# Nanobody variants against protein adenylyltransferase

Target, protein adenylyltransferase: MNVNEIKAKIIPILLKHGVKRASIFGSYARGEQKDTSDVDILVEFGKGKSLLDLVRLKYELEEVLGKKVDLLTYNSIHPLLKDRILKEAVDIL

Starting nanobody, numbered sequentially along its chain: QLQLVESGGGLVQAGGSMRLSCAASRNIRNSPVGWHRQAPGKQRELVAKIYKEYAHWADSVKGRFTISRDNTKNTVYLQMNSLKVEDTAVYYCAADDKDVDREYWGQGTQVTVSS

A model of the two together, with the target as the first chain:
């Protein structure tokens, strides 16, 4: 599964959950993924969303993709990794 | 500042069809745009949302409603078919402006479905 196939599967779910902005990073963004690779996704929610909302989104994405999803918010990126992650990120929403 | 104006609402018989329009004051092709509705005494709920070629519909309207857009007119449409009395509500258009991290709403248009 490539990044374009992931994008097509998840954008409707992102819209459902009120995601304002999203990107794929990590091995899928670099084209270096294996069948067992996690899907690394950055998201920005609208206001009024909680950690529970993030957990719910993660599980729905995993169900649709059949793959483990590592879901991060832009505010949760470690400062030392931020430039690297944002440089490789592929915008999807 | 983004302005959204809904139109096309009115009275329609059950089983009928109606198309709502949401005209935007500027280019919204890169903004998610959604339709929400609020029936009397109920909470506002998402009906459908579109971003580029991607869309989501609430389960209650799947197969009956279609969301689309015309970027040359900066307009998003909600085509409502096989209307039911429970579709009666005020319908609101909303758009997410990523550049200013802000959500914009129209004033709403009334849809009334009679039996």
């Amino acid at each position: 599964m490539n990044v374009n196939e992931i994008k097509a599967k998840i954008i409707p779910i992102l819209l459902k959950h009120g995601v304002k902005r999203a990107s794929i990073f990590g091995s899928y963004a670099r084209g270096e993924q294996k069948d067992t690779s996690d899907v690394d996704i950055l998201v920005e929610f609208g206001k009024g969303k909680s950690l529970l909302d993030l957990v719910r989104l993660k599980y729905e994405l995993e169900e649709v993709l059949g793959k483990k999803v590592d879901l991060l918010t832009y505010n949760s990126i470690h400062p030392l990794l931020k430039d690297r992650i944002l440089k490789e990120a592929v915008d999807i929403l | 500042q983004l302005q959204l104006v809904e139109s096309g609402g009115g009275l329609v018989q059950a089983g009928g069809s109606m198309r709502l329009s949401c005209a935007a004051s500027r280019n919204i092709r890169n903004s998610p745009v959604g339709w929400h509705r609020q029936a009397p005494g109920k909470q506002r709920e998402l009906v459908a949302k579109i971003y580029k070629e991607y869309a989501h519909w609430a389960d209650s309207v799947k197969g009956r409603f279609t969301i689309s857009r015309d970027n040359t007119k900066n307009t998003v449409y909600l085509q409502m078919n096989s209307l039911k009395v429970e579709d009666t509500a005020v319908y609101y258009c909303a758009a997410d402006d990523k550049d200013v991290d802000r959500e914009y709403w129209g004033q709403g248009t009334q849809v009334t479905v009679s039996s």

All structures and binding outcomes here are computed predictions, and none has been measured.

## 1. Y51R/D96W

Binder Y51 in CDR2 rests against target L15 and L93, while binder D96 in CDR3 forms a salt bridge with target K20. Predicted affinity for Y51R/D96W is sharply down, so the starting design remains the running best.

The candidate has no reliable placement on the target. Putting a charge against two leucines and removing a salt bridge could each be costly, but this pair of mutations cannot separate the effects.

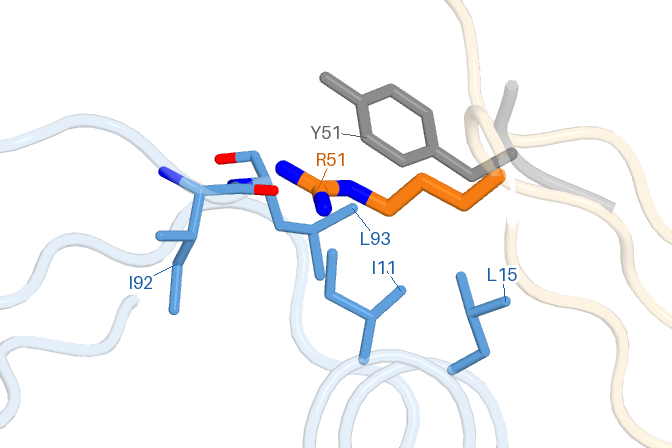
Y51R overlaid on the earlier pose, with the old side chain gray, the new one orange, and target I11, L15, I92 and L93 blue. Each close-up shows one of several predicted models, with close polar atoms joined by dashes; a bond that most other predictions lack is treated as absent in the text.

## 2. Y51T

Y51T alone shortens the binder side chain that spans target L15, on a helix, and L93, on a strand. As modeled, it appears to impair binding severely and is dropped.

No convincing complex emerges. Threonine keeps a hydroxyl but probably cannot cover the two leucines as the aromatic ring does.

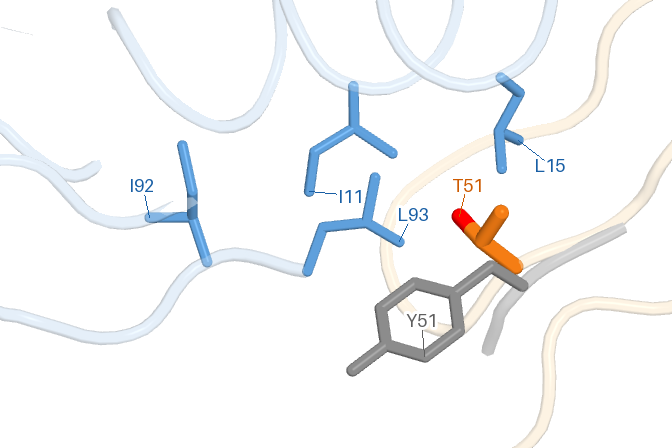
Y51T overlaid on the earlier pose, beside target I11, L15, I92 and L93.

## 3. K98M

K98M replaces a CDR3 lysine that makes a backbone hydrogen bond to target R21 and also bonds to the backbone of target L93. Computationally, this candidate binds far less favorably than the running best, so K98 stays.

Its position on the target is uncertain. Methionine has a similar length but no charged amino group, which suggests that the polar tip of lysine matters.

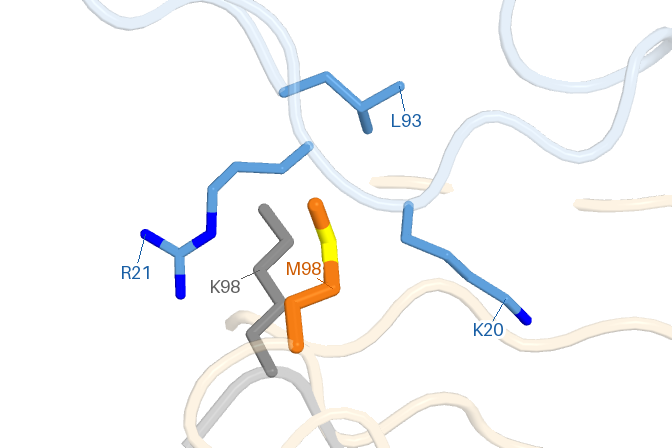
K98M overlaid on the earlier pose, beside target K20, R21 and L93.

## 4. D101G

D101G removes a CDR3 carboxylate lying close to another negative charge, target E44. Predicted affinity is flat, and the running best stands.

G101 makes no lasting contact, while binder K98 gains packing against target L93. Relieving the charge repulsion seems insufficient by itself, or the flexibility of glycine may offset the benefit.

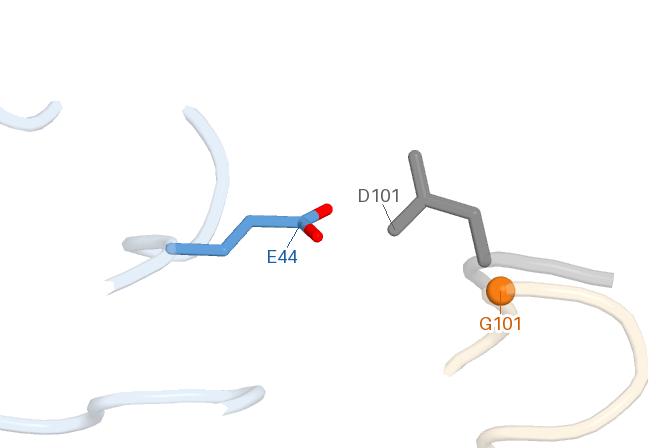
D101G beside target E44.

## 5. D101R

D101R reverses the charge of the same binder aspartate near target E44. In the model it appears to enhance binding, and this candidate becomes the running best.

R101 sits near target R21, which is also positive, so its contacts do not explain the gain. A better electrostatic match to target E44 is one possibility.

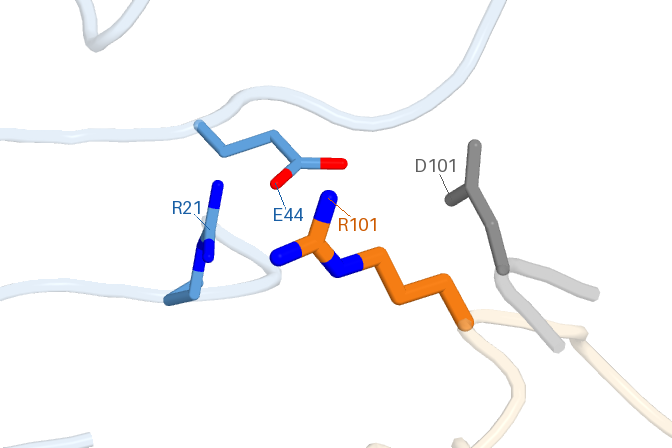
D101R with target R21 and E44.

## 6. K49L

K49L replaces a CDR2 lysine that leans on target L15 and lies near the like charge of target K20. The candidate is computed to bind less favorably than the running best and is set aside.

The nanobody adopts a different pose, with L49 against target H78 and L81. Lysine may help specify the original placement despite the nearby positive charge.

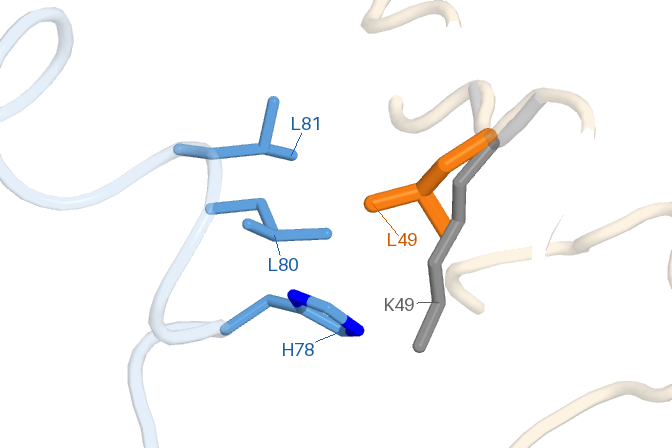
K49L with the old binder overlaid on the new pose, beside target H78, L80 and L81.

## 7. Y54I

Y54I exchanges the CDR2 ring lying on target helix residues A8 and I11 for a branched aliphatic group. Predicted affinity falls steeply, and Y54 is retained.

The candidate cannot be placed with confidence. Hydrophobicity alone seems inadequate here, perhaps because isoleucine lacks the reach and flat face of a ring.

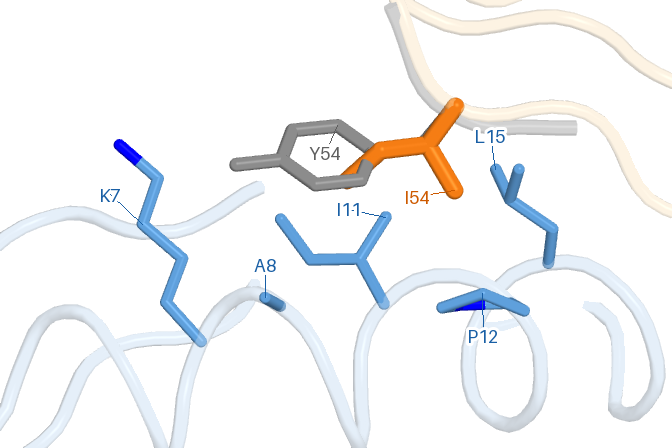
Y54I overlaid on the earlier pose, beside target K7, A8, I11, P12 and L15.

## 8. H56Y

H56Y enlarges a CDR2 ring that contacts target K16. The modeled mutation appears to strengthen binding and joins D101R in the running best.

Y56 touches both P12 and K16 of the target, and binder Y54 picks up target K7. The larger ring probably helps by spanning neighboring turns of the helix, where proline offers a good nonpolar partner for an aromatic face.

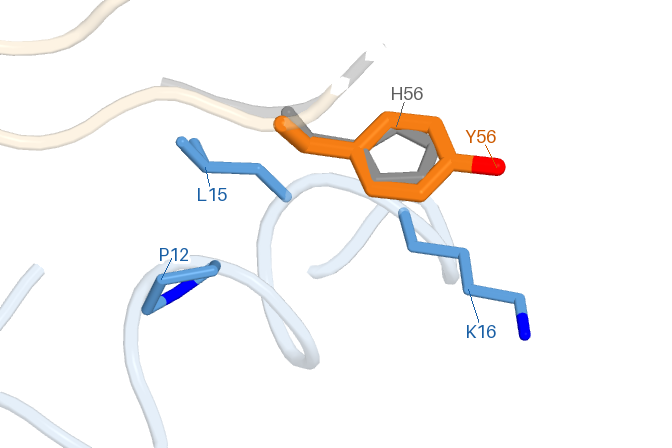
H56Y with target P12, L15 and K16.

## 9. Y54F

Y54F removes the hydroxyl from the binder ring that now covers target K7, A8 and I11. Computationally, the candidate binds comparably to the running best, which keeps its tyrosine.

F54 contacts the same residues, suggesting that the ring does the work and the hydroxyl adds little.

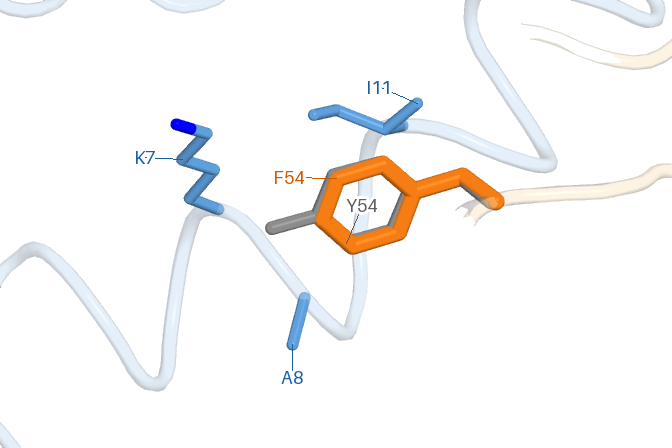
Y54F with target K7, A8 and I11.

## 10. Y54V

Y54V puts a small branched side chain in place of the binder ring on target K7, A8 and I11. Expected affinity is down by a wide margin, and the mutation is discarded.

V54 touches target I11 and P12 but loses K7 and A8. Together with the isoleucine and phenylalanine results, this points to a need for a broad aromatic surface along the helix.

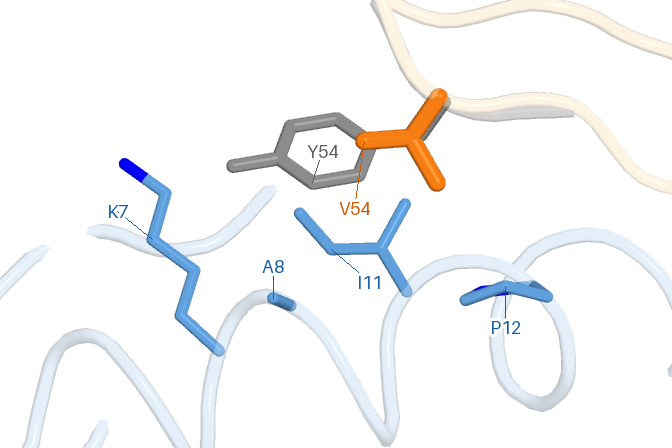
Y54V with target K7, A8, I11 and P12.

## 11. K52E/W57Y

K52E/W57Y changes two CDR2 residues, neither of which has a steady contact with the target. Modeled together, they appear to improve binding, and both enter the running best.

E52 forms a salt bridge with target K7, while Y57 still has no regular partner. Turning a positive side chain into a negative one beside a lysine is a plausible source of the gain, although neither mutation is tested alone.

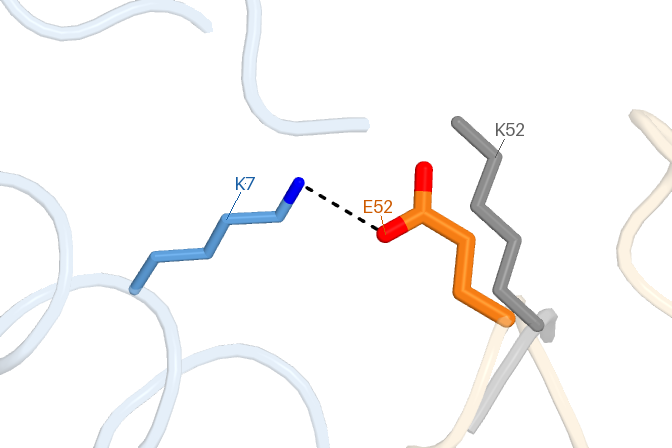
K52E beside target K7.

## 12. I50V

I50V trims a CDR2 residue that only grazes target L15. Computed binding is on a par with the running best, so I50 stays.

V50 has the same marginal contact, and the missing methyl group probably contributes little to the interface.

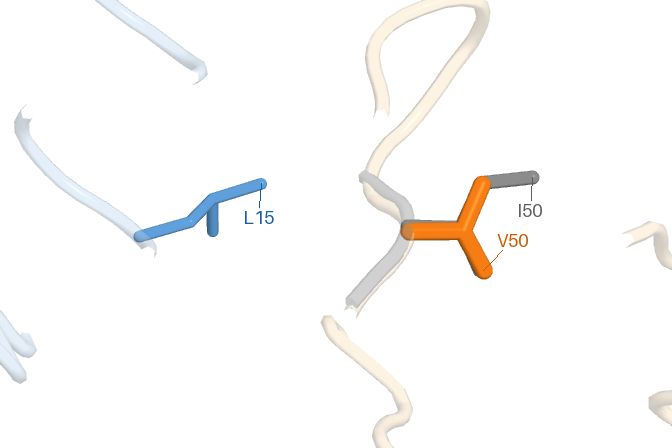
I50V beside target L15.

## 13. Y54D/R101D

Binder Y54 covers target K7, A8 and I11. Binder R101 now lies against target R21, despite their like charges, and forms a salt bridge with target E44. Predicted affinity for Y54D/R101D is far lower, and neither mutation is kept.

D54 retains only target I11, and D101 faces the negative charge of target E44. Binder E103 loses its salt bridge to target K20, although binder K98 gains packing and a backbone hydrogen bond with target R21. Reduced helix coverage and poorer charge pairing probably both contribute.

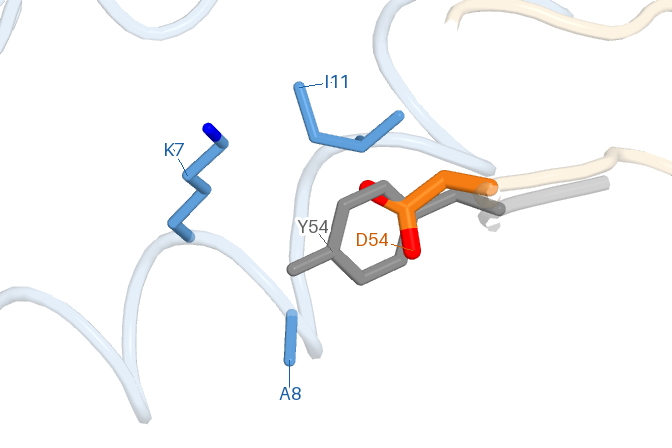
Y54D with target K7, A8 and I11.

## 14. S31L/R101D

S31L/R101D alters a CDR1 serine with no stable target contact and the binder arginine that engages target R21 and E44. Computationally, the candidate binds unfavorably compared with the running best and is not carried forward.

L31 finds no steady partner, D101 only brushes target K47, and binder K98 gains contact with target K20. Losing the E44 salt bridge is a likely cause, in line with the earlier advantage of arginine over aspartate, but an effect of S31L cannot be excluded.

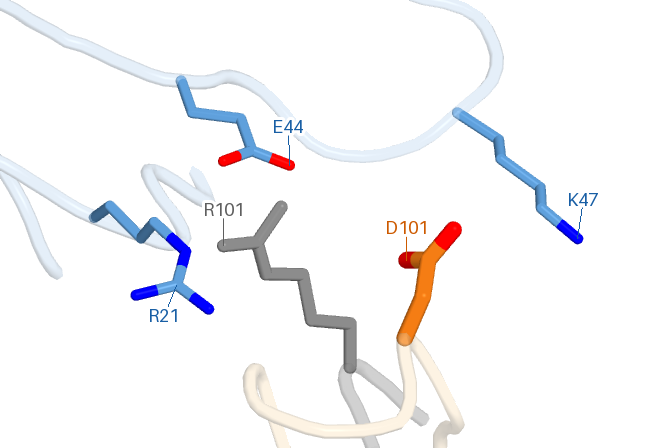
R101D with target R21, E44 and K47.

## 15. P32I

P32I replaces a CDR1 proline in faint contact with target L15 and L93. As modeled, it appears to leave binding essentially unaffected, and P32 remains.

I32 nestles against target L15, K20 and L93. Binder K49 gains a hydrogen bond to the backbone of target L15 and is no longer close to K20, while binder Y56 also reaches L15. These added contacts bring no clear predicted benefit, possibly because the loop gives up the rigidity of proline.

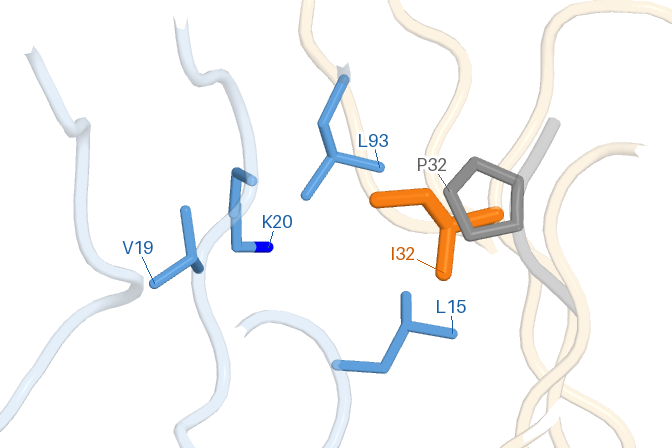
P32I with target L15, V19, K20 and L93.

## 16. I50L

I50L shifts the branch point of the binder side chain that skims target L15. The candidate is computed to bind about as well as the running best and is not adopted.

L50 likewise makes only glancing contact. As with valine, the position seems too peripheral for a conservative mutation to matter.

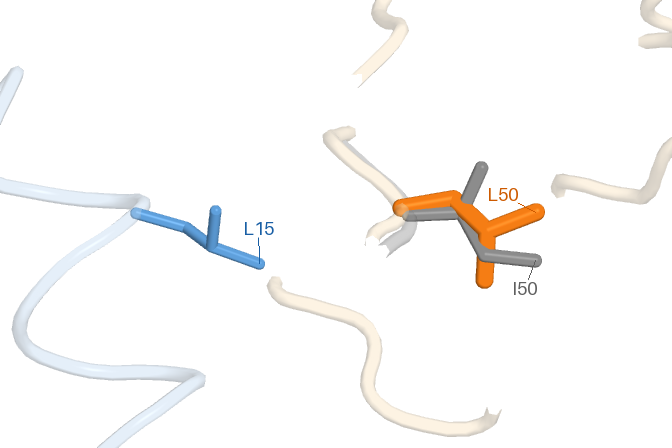
I50L beside target L15.

## The overall best and what the predictions favor

The best design carries K52E/H56Y/W57Y/D101R. It is predicted to bind far better than the start, with a confidently modeled interface.

Final sequence: QLQLVESGGGLVQAGGSMRLSCAASRNIRNSPVGWHRQAPGKQRELVAKIYEEYAYYADSVKGRFTISRDNTKNTVYLQMNSLKVEDTAVYYCAADDKDVRREYWGQGTQVTVSS

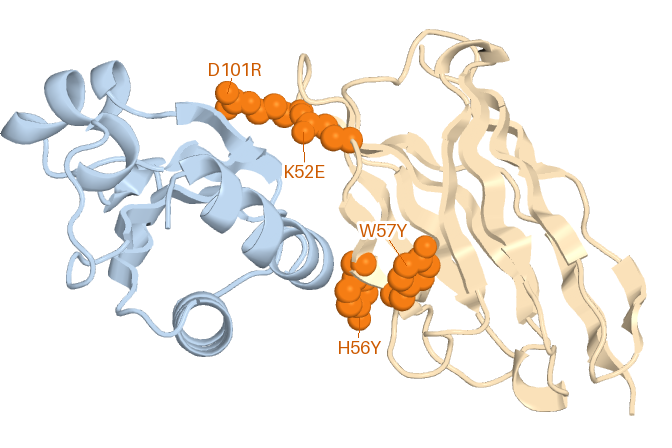
The final complex, with the target pale blue, the binder pale orange and side chains that differ from the start as orange spheres.

Along the target helix, the predictions favor aromatic side chains in CDR2. Binder Y51 covers target L15 and the strand residue L93, tyrosine or phenylalanine at binder position 54 covers target K7, A8 and I11, and binder Y56 spans target P12 and K16.

Around these rings, they favor complementary charges: binder D96 and E103 for target K20, and binder R101 for target E44. Binder E52 pairs with target K7, though its benefit is seen only alongside W57Y. Lysine is preferred to the nonpolar replacements tried at binder positions 49 and 98, which rest on target L15 and L93 respectively.

The predictions argue against giving up the rings at binder positions 51 and 54 or returning aspartate to 101. Conservative mutations at 50 and extra packing from isoleucine at 32 are tolerated, but offer no clear predicted gain.